The target is Immunity protein 74, or possibly one domain of it: MKITGTRSTITFDLENGFLLKAQGELLINKKFVVYKDSMTHWEPPHENLPITPREIDNIINMAKKMESDQTIQLDFI

The starting binder is a nanobody: EVQLQASGGGLVQAGGSLRLSCAASRSISSFDLSGWYRQAPGKQRELVASINTAGDTYYPDSVKGRFAISRDNAENTVYLQMNSLKPEDTAVYYCNTLEGVFKEFWGQGTQVTVSS

Predicted starting complex, target first:
């Protein structure tokens, strides 16, 4: 999985053709807050497919594993 | 790609001051967050200062009031002014910057040694 973003957005690229864009915020203390209730839609061309709670949990777990290789800390709220 | 060069480390007596510099290979105006980390032998690397594009700064309690981060966009350089240095500030200091938030770039370390 690849993670990209801006100061207010984060994109989870599953590297299988599926991307999830969520809202968030880069904080000055090197944390990035991700708003879980914004994790609602796949990016085109899959925007009409549902996202299940299990898929969301899998994305969060993968993102938390990647945190050990970087200094930015993700906080899903 | 960004290259960062950290410099300004050295040996200083307790109560002394040092100024670290982190020169970037291109414009720093696109960096979402720049910072300084330190790592003492056998310890984890810790954030000691950060600065964003708006000029807001962060310091942990261990250095607040003694350290000051700044940046100079014309010189593409981020600075760390370290005052009232203590032996426990002895570490290798690294500069770091974020571009697109999740793309991290690191400078090589510069040694700071504070003698009692």
């Amino acid at each position: 999985m690849k993670i990209t973003g801006t100061r207010s957005t984060i994109t989870f690229d599953l590297e299988n053709g599926f991307l999830l864009k969520a809202q968030g915020e880069l904080l000055i203390n090197k944390k990035f807050v991700v708003y879980k209730d914004s994790m609602t839609h796949w990016e085109p061309p899959h925007e009409n497919l549902p996202i299940t709670p299990r898929e969301i949990d899998n994305i969060i777990n993968m993102a938390k594993k990647m945190e050990s290789d970087q200094t930015i800390q993700l906080d899903f709220i | 790609e960004v290259q960062l060069q950290a410099s300004g480390g050295g040996l200083v007596q307790a109560g002394g001051s040092l100024r670290l510099s982190c020169a970037a290979s291109r414009s720093i105006s696109s960096f979402d967050l720049s910072g300084w980390y330190r790592q003492a032998p056998g310890k984890q690397r810790e954030l000691v200062a950060s600065i964003n594009t708006a000029g807001d700064t962060y310091y942990p309690d261990s250095v607040k009031g003694r350290f000051a981060i700044s940046r100079d966009n014309a010189e593409n350089t981020v600075y760390l002014q370290m005052n009232s240095l203590k032996p426990e500030d002895t570490a290798v200091y690294y500069c770091n910057t974020l571009e697109g938030v999740f793309k991290e770039f690191w400078g090589q370390g510069t040694q700071v040694t504070v003698s009692s």

Residues are numbered sequentially along each chain, not by an antibody scheme. The site spans the target's strand residues Ile3 to Thr6, Thr9, Ile10, Leu26, Leu27, Lys30, Phe32 and Leu74, with loops at Arg7, Ile28, Asn29 and Asp69 to Ile72. All mutations are in the binder. Every structure and outcome here is computed from a model of the interface, not measured.

Trial 1 changes asparagine 52 to valine, leucine 98 to tryptophan and phenylalanine 102 to methionine. In CDR2, Asn52 touches the target's Ile28. In CDR3, Leu98 lies against target Lys30, and Phe102 covers target Ile3, Thr4, Gly5, Ile10, Phe32, Ile72 and Leu74. How do these hydrophobic replacements fare?

Prediction: Computed binding goes down sharply, and no reliable complex emerges. Tryptophan may crowd its site, or methionine may fill the ring's place poorly, but the mutations cannot be separated.

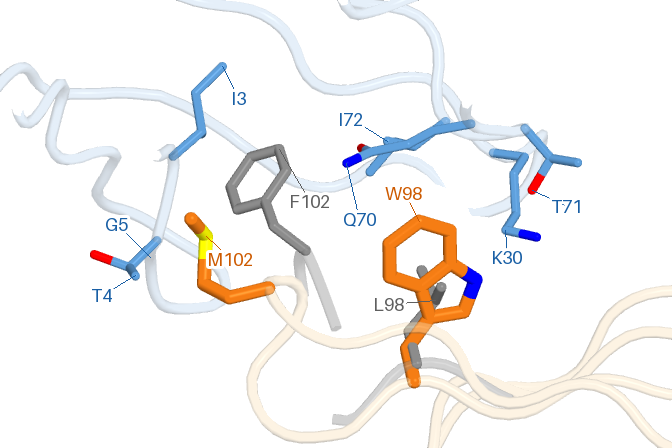
Phenylalanine 102 to methionine and leucine 98 to tryptophan, overlaid on the earlier pose near target Ile3, Lys30 and Ile72, with old side chains gray, new ones orange and target residues blue. Throughout, dashed lines are the polar contacts of just the one model drawn; a bond that most other predictions lack is treated as absent in the text.

Trial 2 changes glycine 100 to arginine, at a CDR3 position that just grazes the target's Gly5. What does a long, positive side chain do here?

Prediction: The effect is strongly negative, leaving the binder's placement uncertain. Bulk could be responsible, as could charge, since the site already carries the target's Arg7 and Lys30.

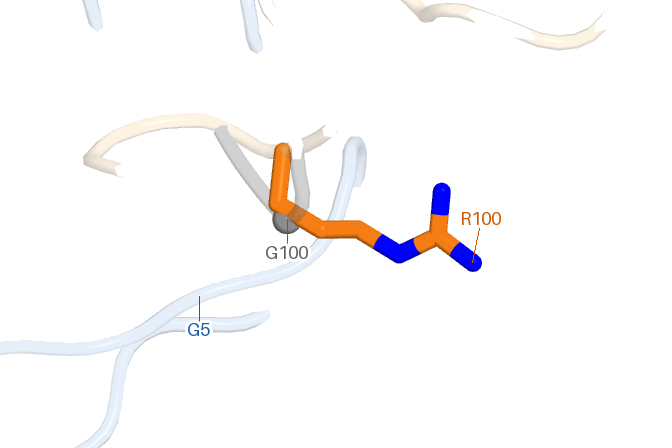
Glycine 100 to arginine, with target Gly5.

Trial 3 changes isoleucine 51 to alanine and glutamate 104 to isoleucine. Ile51 in CDR2 brushes the target's Ile28, while Glu104 in CDR3 hydrogen-bonds to the side chain and backbone of target Thr71. What follows?

Prediction: The modelled interaction gets much weaker, with no dependable pose. Isoleucine's side chain cannot make glutamate's hydrogen bonds, though shrinking residue 51 might also unsettle CDR2.

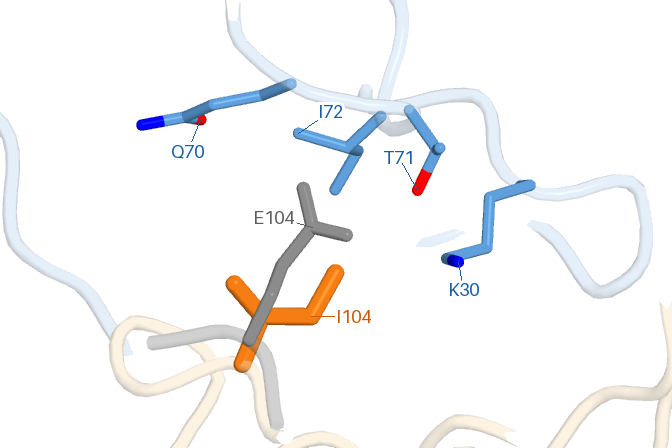
Glutamate 104 to isoleucine, overlaid on the earlier pose near target Lys30 and Thr71.

Trial 4 changes asparagine 52 to tyrosine, phenylalanine 102 to valine and glutamate 104 to glutamine. The originals meet the target at Ile28, the hydrophobic patch around Ile10, and Thr71, respectively. Which way does binding move?

Prediction: Computed binding goes down a long way, and the model cannot settle on a complex. Valine probably covers too little of the patch, but the added bulk at 52 and lost charge at 104 are also suspects.

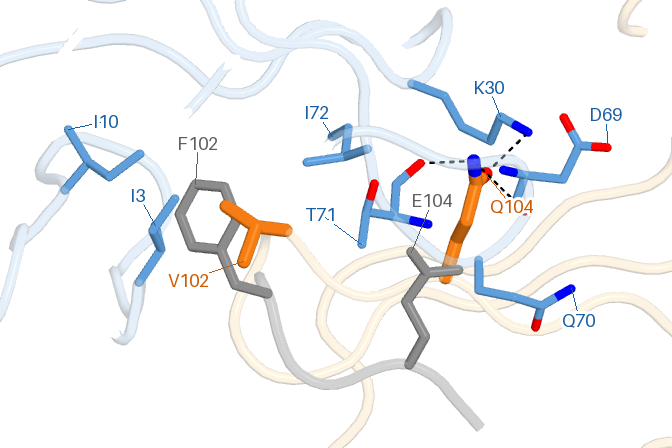
Phenylalanine 102 to valine and glutamate 104 to glutamine, with target Ile3, Ile10, Lys30 and Thr71.

Trial 5 changes aspartate 56 to leucine in CDR2, where the aspartate only skims the target's Ile28. What does a hydrophobic neighbor offer that isoleucine?

Prediction: Computed binding is essentially unchanged, so the starting design remains the running best. Leu56 does rest against target Ile28, but this contact apparently adds little.

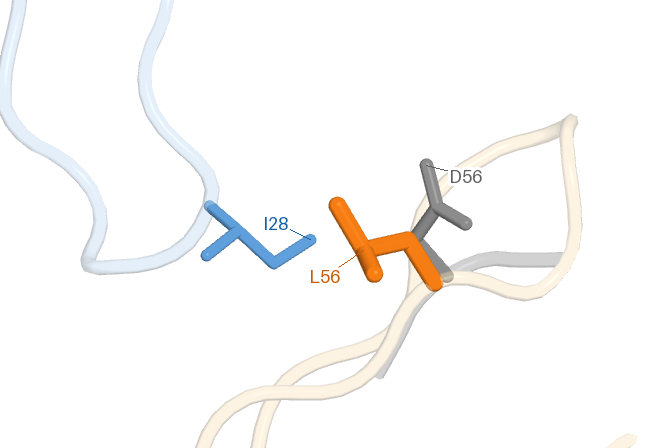
Aspartate 56 to leucine, with target Ile28.

Trial 6 changes serine 50 to histidine, asparagine 52 to aspartate and threonine 57 to alanine, all in CDR2. Ser50 hydrogen-bonds to the backbone of target Ile28, Asn52 leans on that residue, and Thr57 grazes it. How does the interface respond?

Prediction: The effect is heavily negative, and no trustworthy pose is found. A rigid ring and a new charge may sit badly beside the target's Ile28, although neither is tested alone.

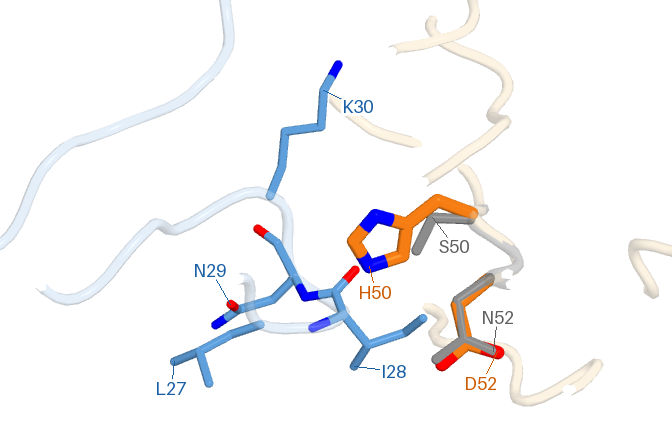
Serine 50 to histidine and asparagine 52 to aspartate, overlaid on the earlier pose beside target Leu27 to Lys30.

Trial 7 changes asparagine 96 to glutamine, leucine 98 to isoleucine and glycine 100 to serine. Asn96 hydrogen-bonds to the target's Lys30, Leu98 flanks that lysine, and Gly100 brushes target Gly5. What do these conservative CDR3 swaps do?

Prediction: The modelled interaction gets far weaker, and its geometry becomes uncertain. Similar chemistry need not mean similar shape: a longer amide or a shifted branch could spoil the fit around the lysine.

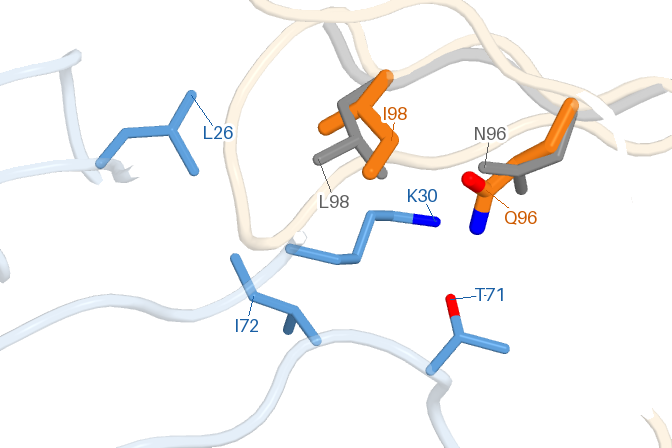
Leucine 98 to isoleucine and asparagine 96 to glutamine, overlaid on the earlier pose near target Leu26 and Lys30.

Trial 8 changes leucine 33 to alanine and serine 50 to aspartate. Leu33 in CDR1 touches the target's Ile28 and Lys30, and Ser50 bonds to that isoleucine's backbone. What happens with less bulk and more charge?

Prediction: Computed binding goes down steeply, without a credible complex. Alanine may leave a gap, or the aspartate may be costly to shield from water.

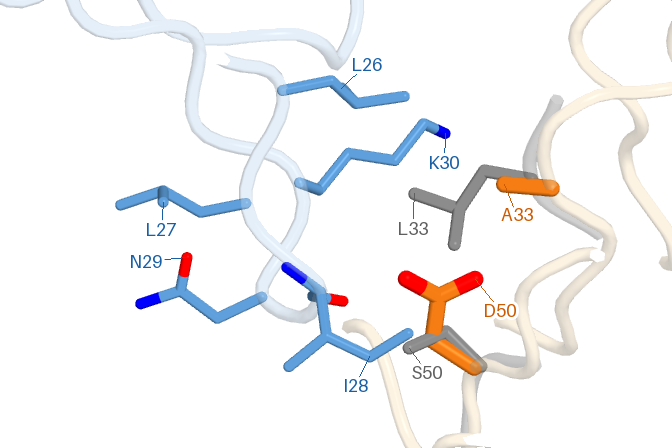
Leucine 33 to alanine and serine 50 to aspartate, overlaid on the earlier pose beside target Leu26 to Lys30.

Trial 9 changes serine 50 to methionine, alanine 54 to aspartate and valine 101 to threonine. Ser50 has its backbone bond to target Ile28, Ala54 in CDR2 makes no lasting contact, and Val101 in CDR3 sits against target Thr6, Arg7, Leu26 and Phe32. How does this combination fare?

Prediction: Computed binding goes up, and this becomes the running best. Met50 lies along target Lys30, and Asp54 grazes target Arg7. Thr101 keeps most of valine's contacts while hydrogen-bonding to the backbone of target Thr6 and Arg7. Meanwhile, Phe102 loses target Leu74, and Glu104 gives up its bond to the backbone of target Thr71 and now forms a salt bridge with target Lys30. Threonine, shaped like valine but bearing a hydroxyl, plausibly suits this partly polar spot, though credit belongs to the set.

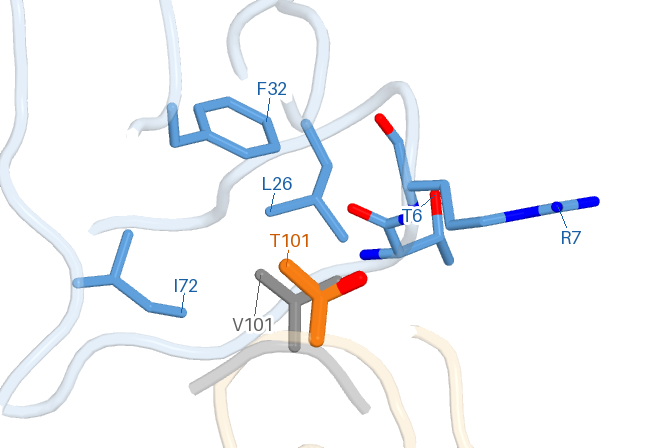
Valine 101 to threonine, with target Thr6, Arg7, Leu26 and Phe32.

Trial 10 changes methionine 50 to isoleucine and glutamate 104 to tryptophan. Both originals engage the target's Lys30, one by packing and one by charge. What do the replacements bring?

Prediction: The modelled interaction gets much weaker, with no convincing placement. Tryptophan cannot form the salt bridge, and branched isoleucine may not follow the lysine as flexible methionine does.

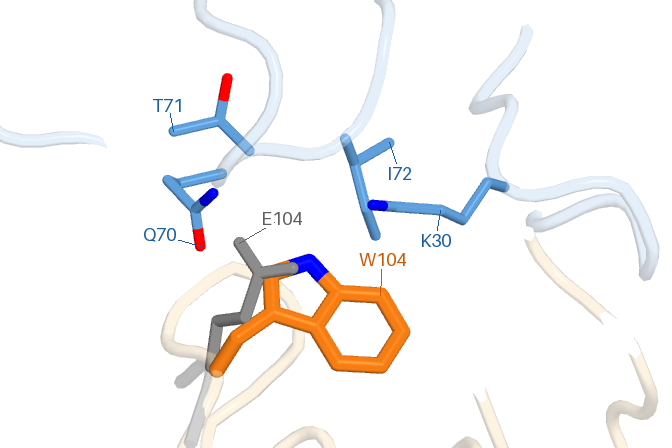
Glutamate 104 to tryptophan, with target Lys30 and Gln70 to Ile72.

Trial 11 changes glycine 100 to aspartate. The glycine still only brushes the target's Gly5. What does a short, negative side chain do here?

Prediction: The effect is positive, and Asp100 joins the running best. It too merely grazes target Gly5, so contacts do not explain the gain. Longer-range attraction to the site's positive residues would fit both this result and the predicted loss with arginine.

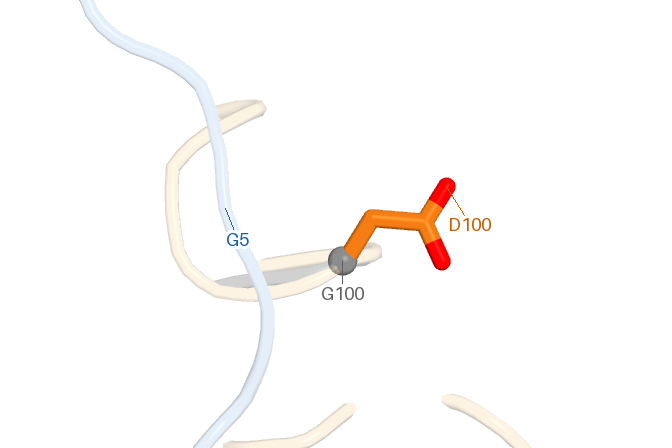
Glycine 100 to aspartate, with target Gly5.

Trial 12 changes serine 29 to leucine and glutamate 104 to aspartate. The binder's Ser29 in CDR1 has no regular target partner, while Glu104 pairs with target Lys30. Where does this lead?

Prediction: The modelled interaction gets stronger, and both mutations are carried forward. Leu29 stays clear of the target, and Asp104 keeps the salt bridge. The binder's Asp32 now forms a salt bridge with target Arg7, Leu47 reaches target Asn29, and Leu98 reaches target Leu26, although Tyr37 loses its hydrogen bond to target Lys30. The shorter acid may let the binder seat differently, but Leu29 could contribute indirectly.

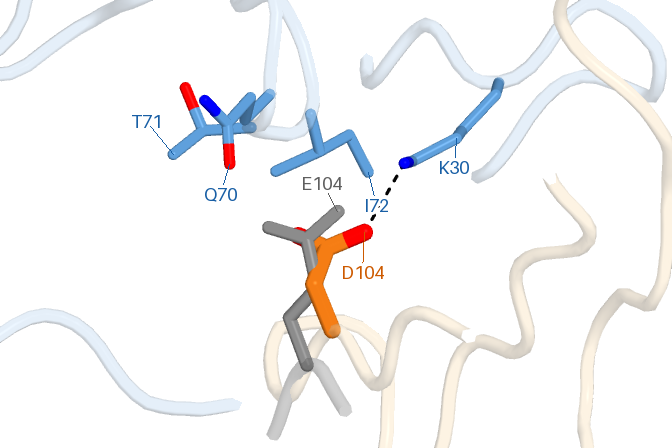
Glutamate 104 to aspartate, with target Lys30 and Gln70 to Ile72.

Trial 13 changes aspartate 56 to phenylalanine and aspartate 104 to glutamine. The first skims the target's Ile28, and the second pairs with target Lys30. What happens without these acids?

Prediction: Computed binding goes down greatly, and the binder adopts a different pose. Phe56 meets target Leu49 and Pro50, while Gln104 meets target Asn16. Losing the salt bridge while adding an exposed ring may steer the binder elsewhere.

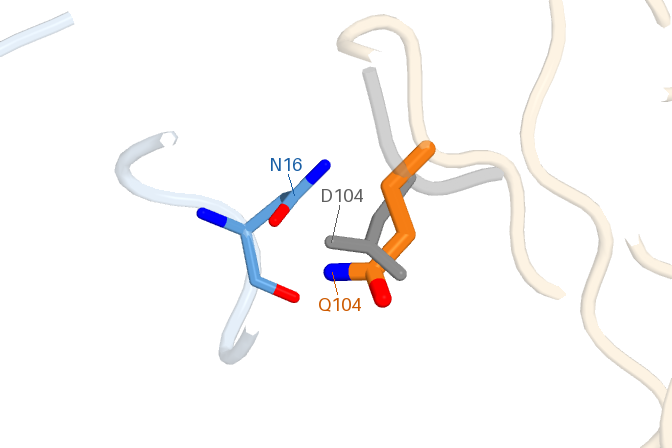
Aspartate 104 to glutamine beside target Asn16, with the old binder overlaid on the variant's pose.

Trial 14 changes asparagine 52 to aspartate, tyrosine 58 to glycine and leucine 98 to aspartate. Asn52 and Tyr58 in CDR2 touch the target's Ile28, Tyr58 also touches target Asn29, and Leu98 lies against target Leu26 and Lys30. How does extra negative charge play out here?

Prediction: The effect is severely negative, and no pose can be trusted. Glycine removes the ring and both acids land beside hydrophobic groups, so lost packing probably outweighs any attraction.

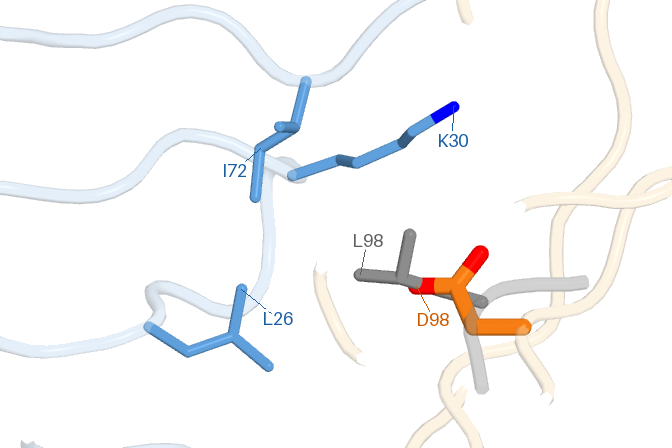
Leucine 98 to aspartate, overlaid on the earlier pose near target Leu26, Lys30 and Ile72.

Trial 15 changes isoleucine 28 to leucine, aspartate 100 to glycine and aspartate 104 to glutamate. The binder's own Ile28 in CDR1 has no consistent contact, Asp100 grazes target Gly5, and Asp104 pairs with target Lys30. What is the net result?

Prediction: The modelled interaction gets far weaker. Leu28 and Gly100 add no contacts, while Glu104 keeps the salt bridge and hydrogen-bonds to target Thr71. In the framework, Tyr37 regains its bond to target Lys30 and Trp106 touches target Thr71, but Arg45 loses target Gln70, Trp106 its bond to that residue's backbone, and Leu47 its contact with target Asn29. Undoing both aspartates is the likely cause, though Leu28 is not ruled out.

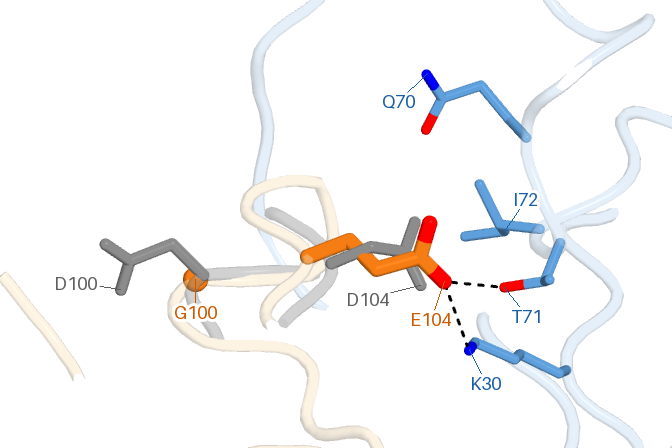
Aspartate 104 to glutamate and aspartate 100 to glycine, with target Lys30, Gln70 and Thr71.

Trial 16 changes only aspartate 104 to glutamine, replacing the partner in the salt bridge with target Lys30. How does a neutral amide compare?

Prediction: Computed binding goes down. Gln104 hydrogen-bonds to target Lys30 and to the backbone along target Asp69 to Thr71. Other contacts form too, but Arg45 loses target Gln70, and Thr101 and Trp106 lose backbone bonds to target Thr6 and Gln70, respectively. The charge pair, and the seating that goes with it, seems worth more than the new hydrogen bonds.

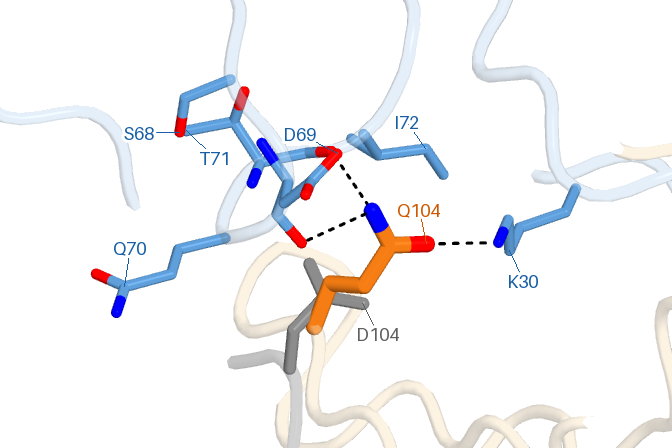
Aspartate 104 to glutamine, with target Lys30 and Ser68 to Ile72.

Trial 17 changes threonine 57 to valine, aspartate 100 to glutamine and phenylalanine 102 to threonine. Thr57 and Asp100 lightly touch the target's Ile28 and Gly5, respectively, while Phe102 covers the hydrophobic patch. How does the binder fare?

Prediction: The effect is strongly negative. Val57 still only grazes the target. Gln100 makes a backbone hydrogen bond with target Gly5, and Thr102 bonds to the backbone of target Ile3 but no longer reaches target Ile10, Phe32 or Ile72. Asp54 takes over from Asp32 in pairing with target Arg7. The uncovered patch probably matters, as may the lost charge at 100.

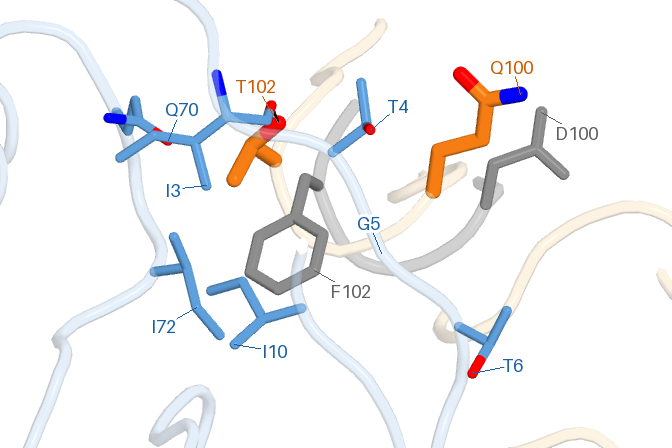
Phenylalanine 102 to threonine and aspartate 100 to glutamine, with target Ile3, Gly5, Ile10 and Ile72.

Trial 18 changes leucine 33 to phenylalanine. The leucine nestles among the target's Leu26, Ile28 and Lys30. What does a larger hydrophobic side chain do?

Prediction: Computed binding goes down sharply, and the complex is no longer reliably modelled. The space seems cut to leucine's size, which also fits the predicted loss when alanine is among the mutations.

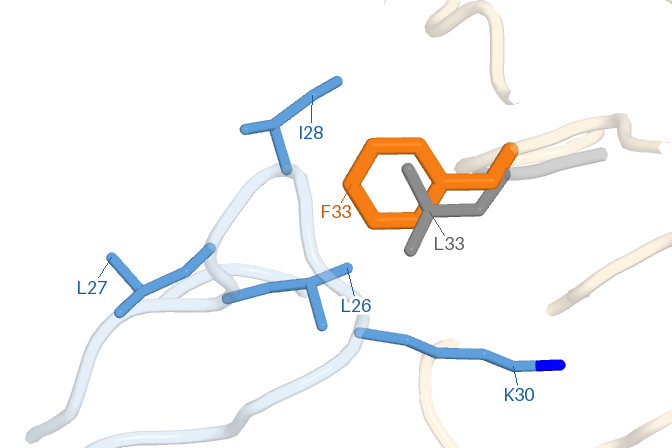
Leucine 33 to phenylalanine, with target Leu26, Leu27, Ile28 and Lys30.

The best design overall comes from trial 12: EVQLQASGGGLVQAGGSLRLSCAASRSILSFDLSGWYRQAPGKQRELVAMINTDGDTYYPDSVKGRFAISRDNAENTVYLQMNSLKPEDTAVYYCNTLEDTFKDFWGQGTQVTVSS

It carries Leu29, Met50, Asp54, Asp100, Thr101 and Asp104. Its predicted binding is far stronger than the starting design's, and its interface is modelled with confidence.

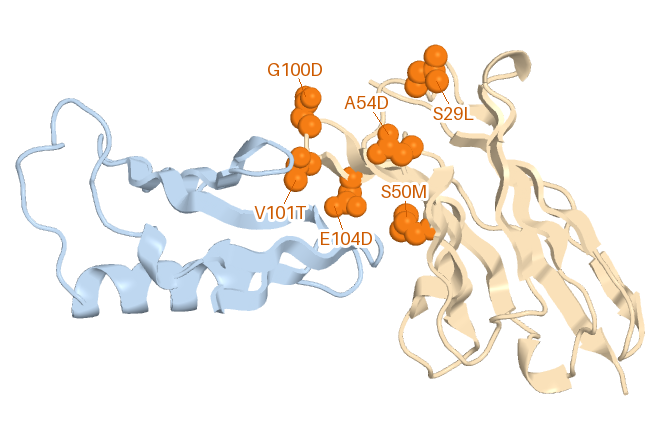
The whole final complex, with the target pale blue, the binder pale orange and side chains that differ from the start as orange spheres.

So what does this target want? The predictions favor surrounding its Lys30 with a short acid at binder position 104, a hydrogen-bonding Asn96, and packing from Leu33, Tyr37, Met50 and Leu98. They favor Asp32 opposite target Arg7, another aspartate at 100, and threonine at 101, where it can both pack and bond to the target's backbone. Phe102 covers the hydrophobic patch, Asn52 and Tyr58 hold target Ile28, and framework Arg45 and Trp106 meet target Gln70, though none of these is tested alone.

The predictions argue against arginine at 100, a neutral residue at 104 and an aromatic ring at 33. Less directly, they discourage shrinking Phe102 or putting acids against hydrophobic groups. They reward fit and well-placed charge more than added contacts.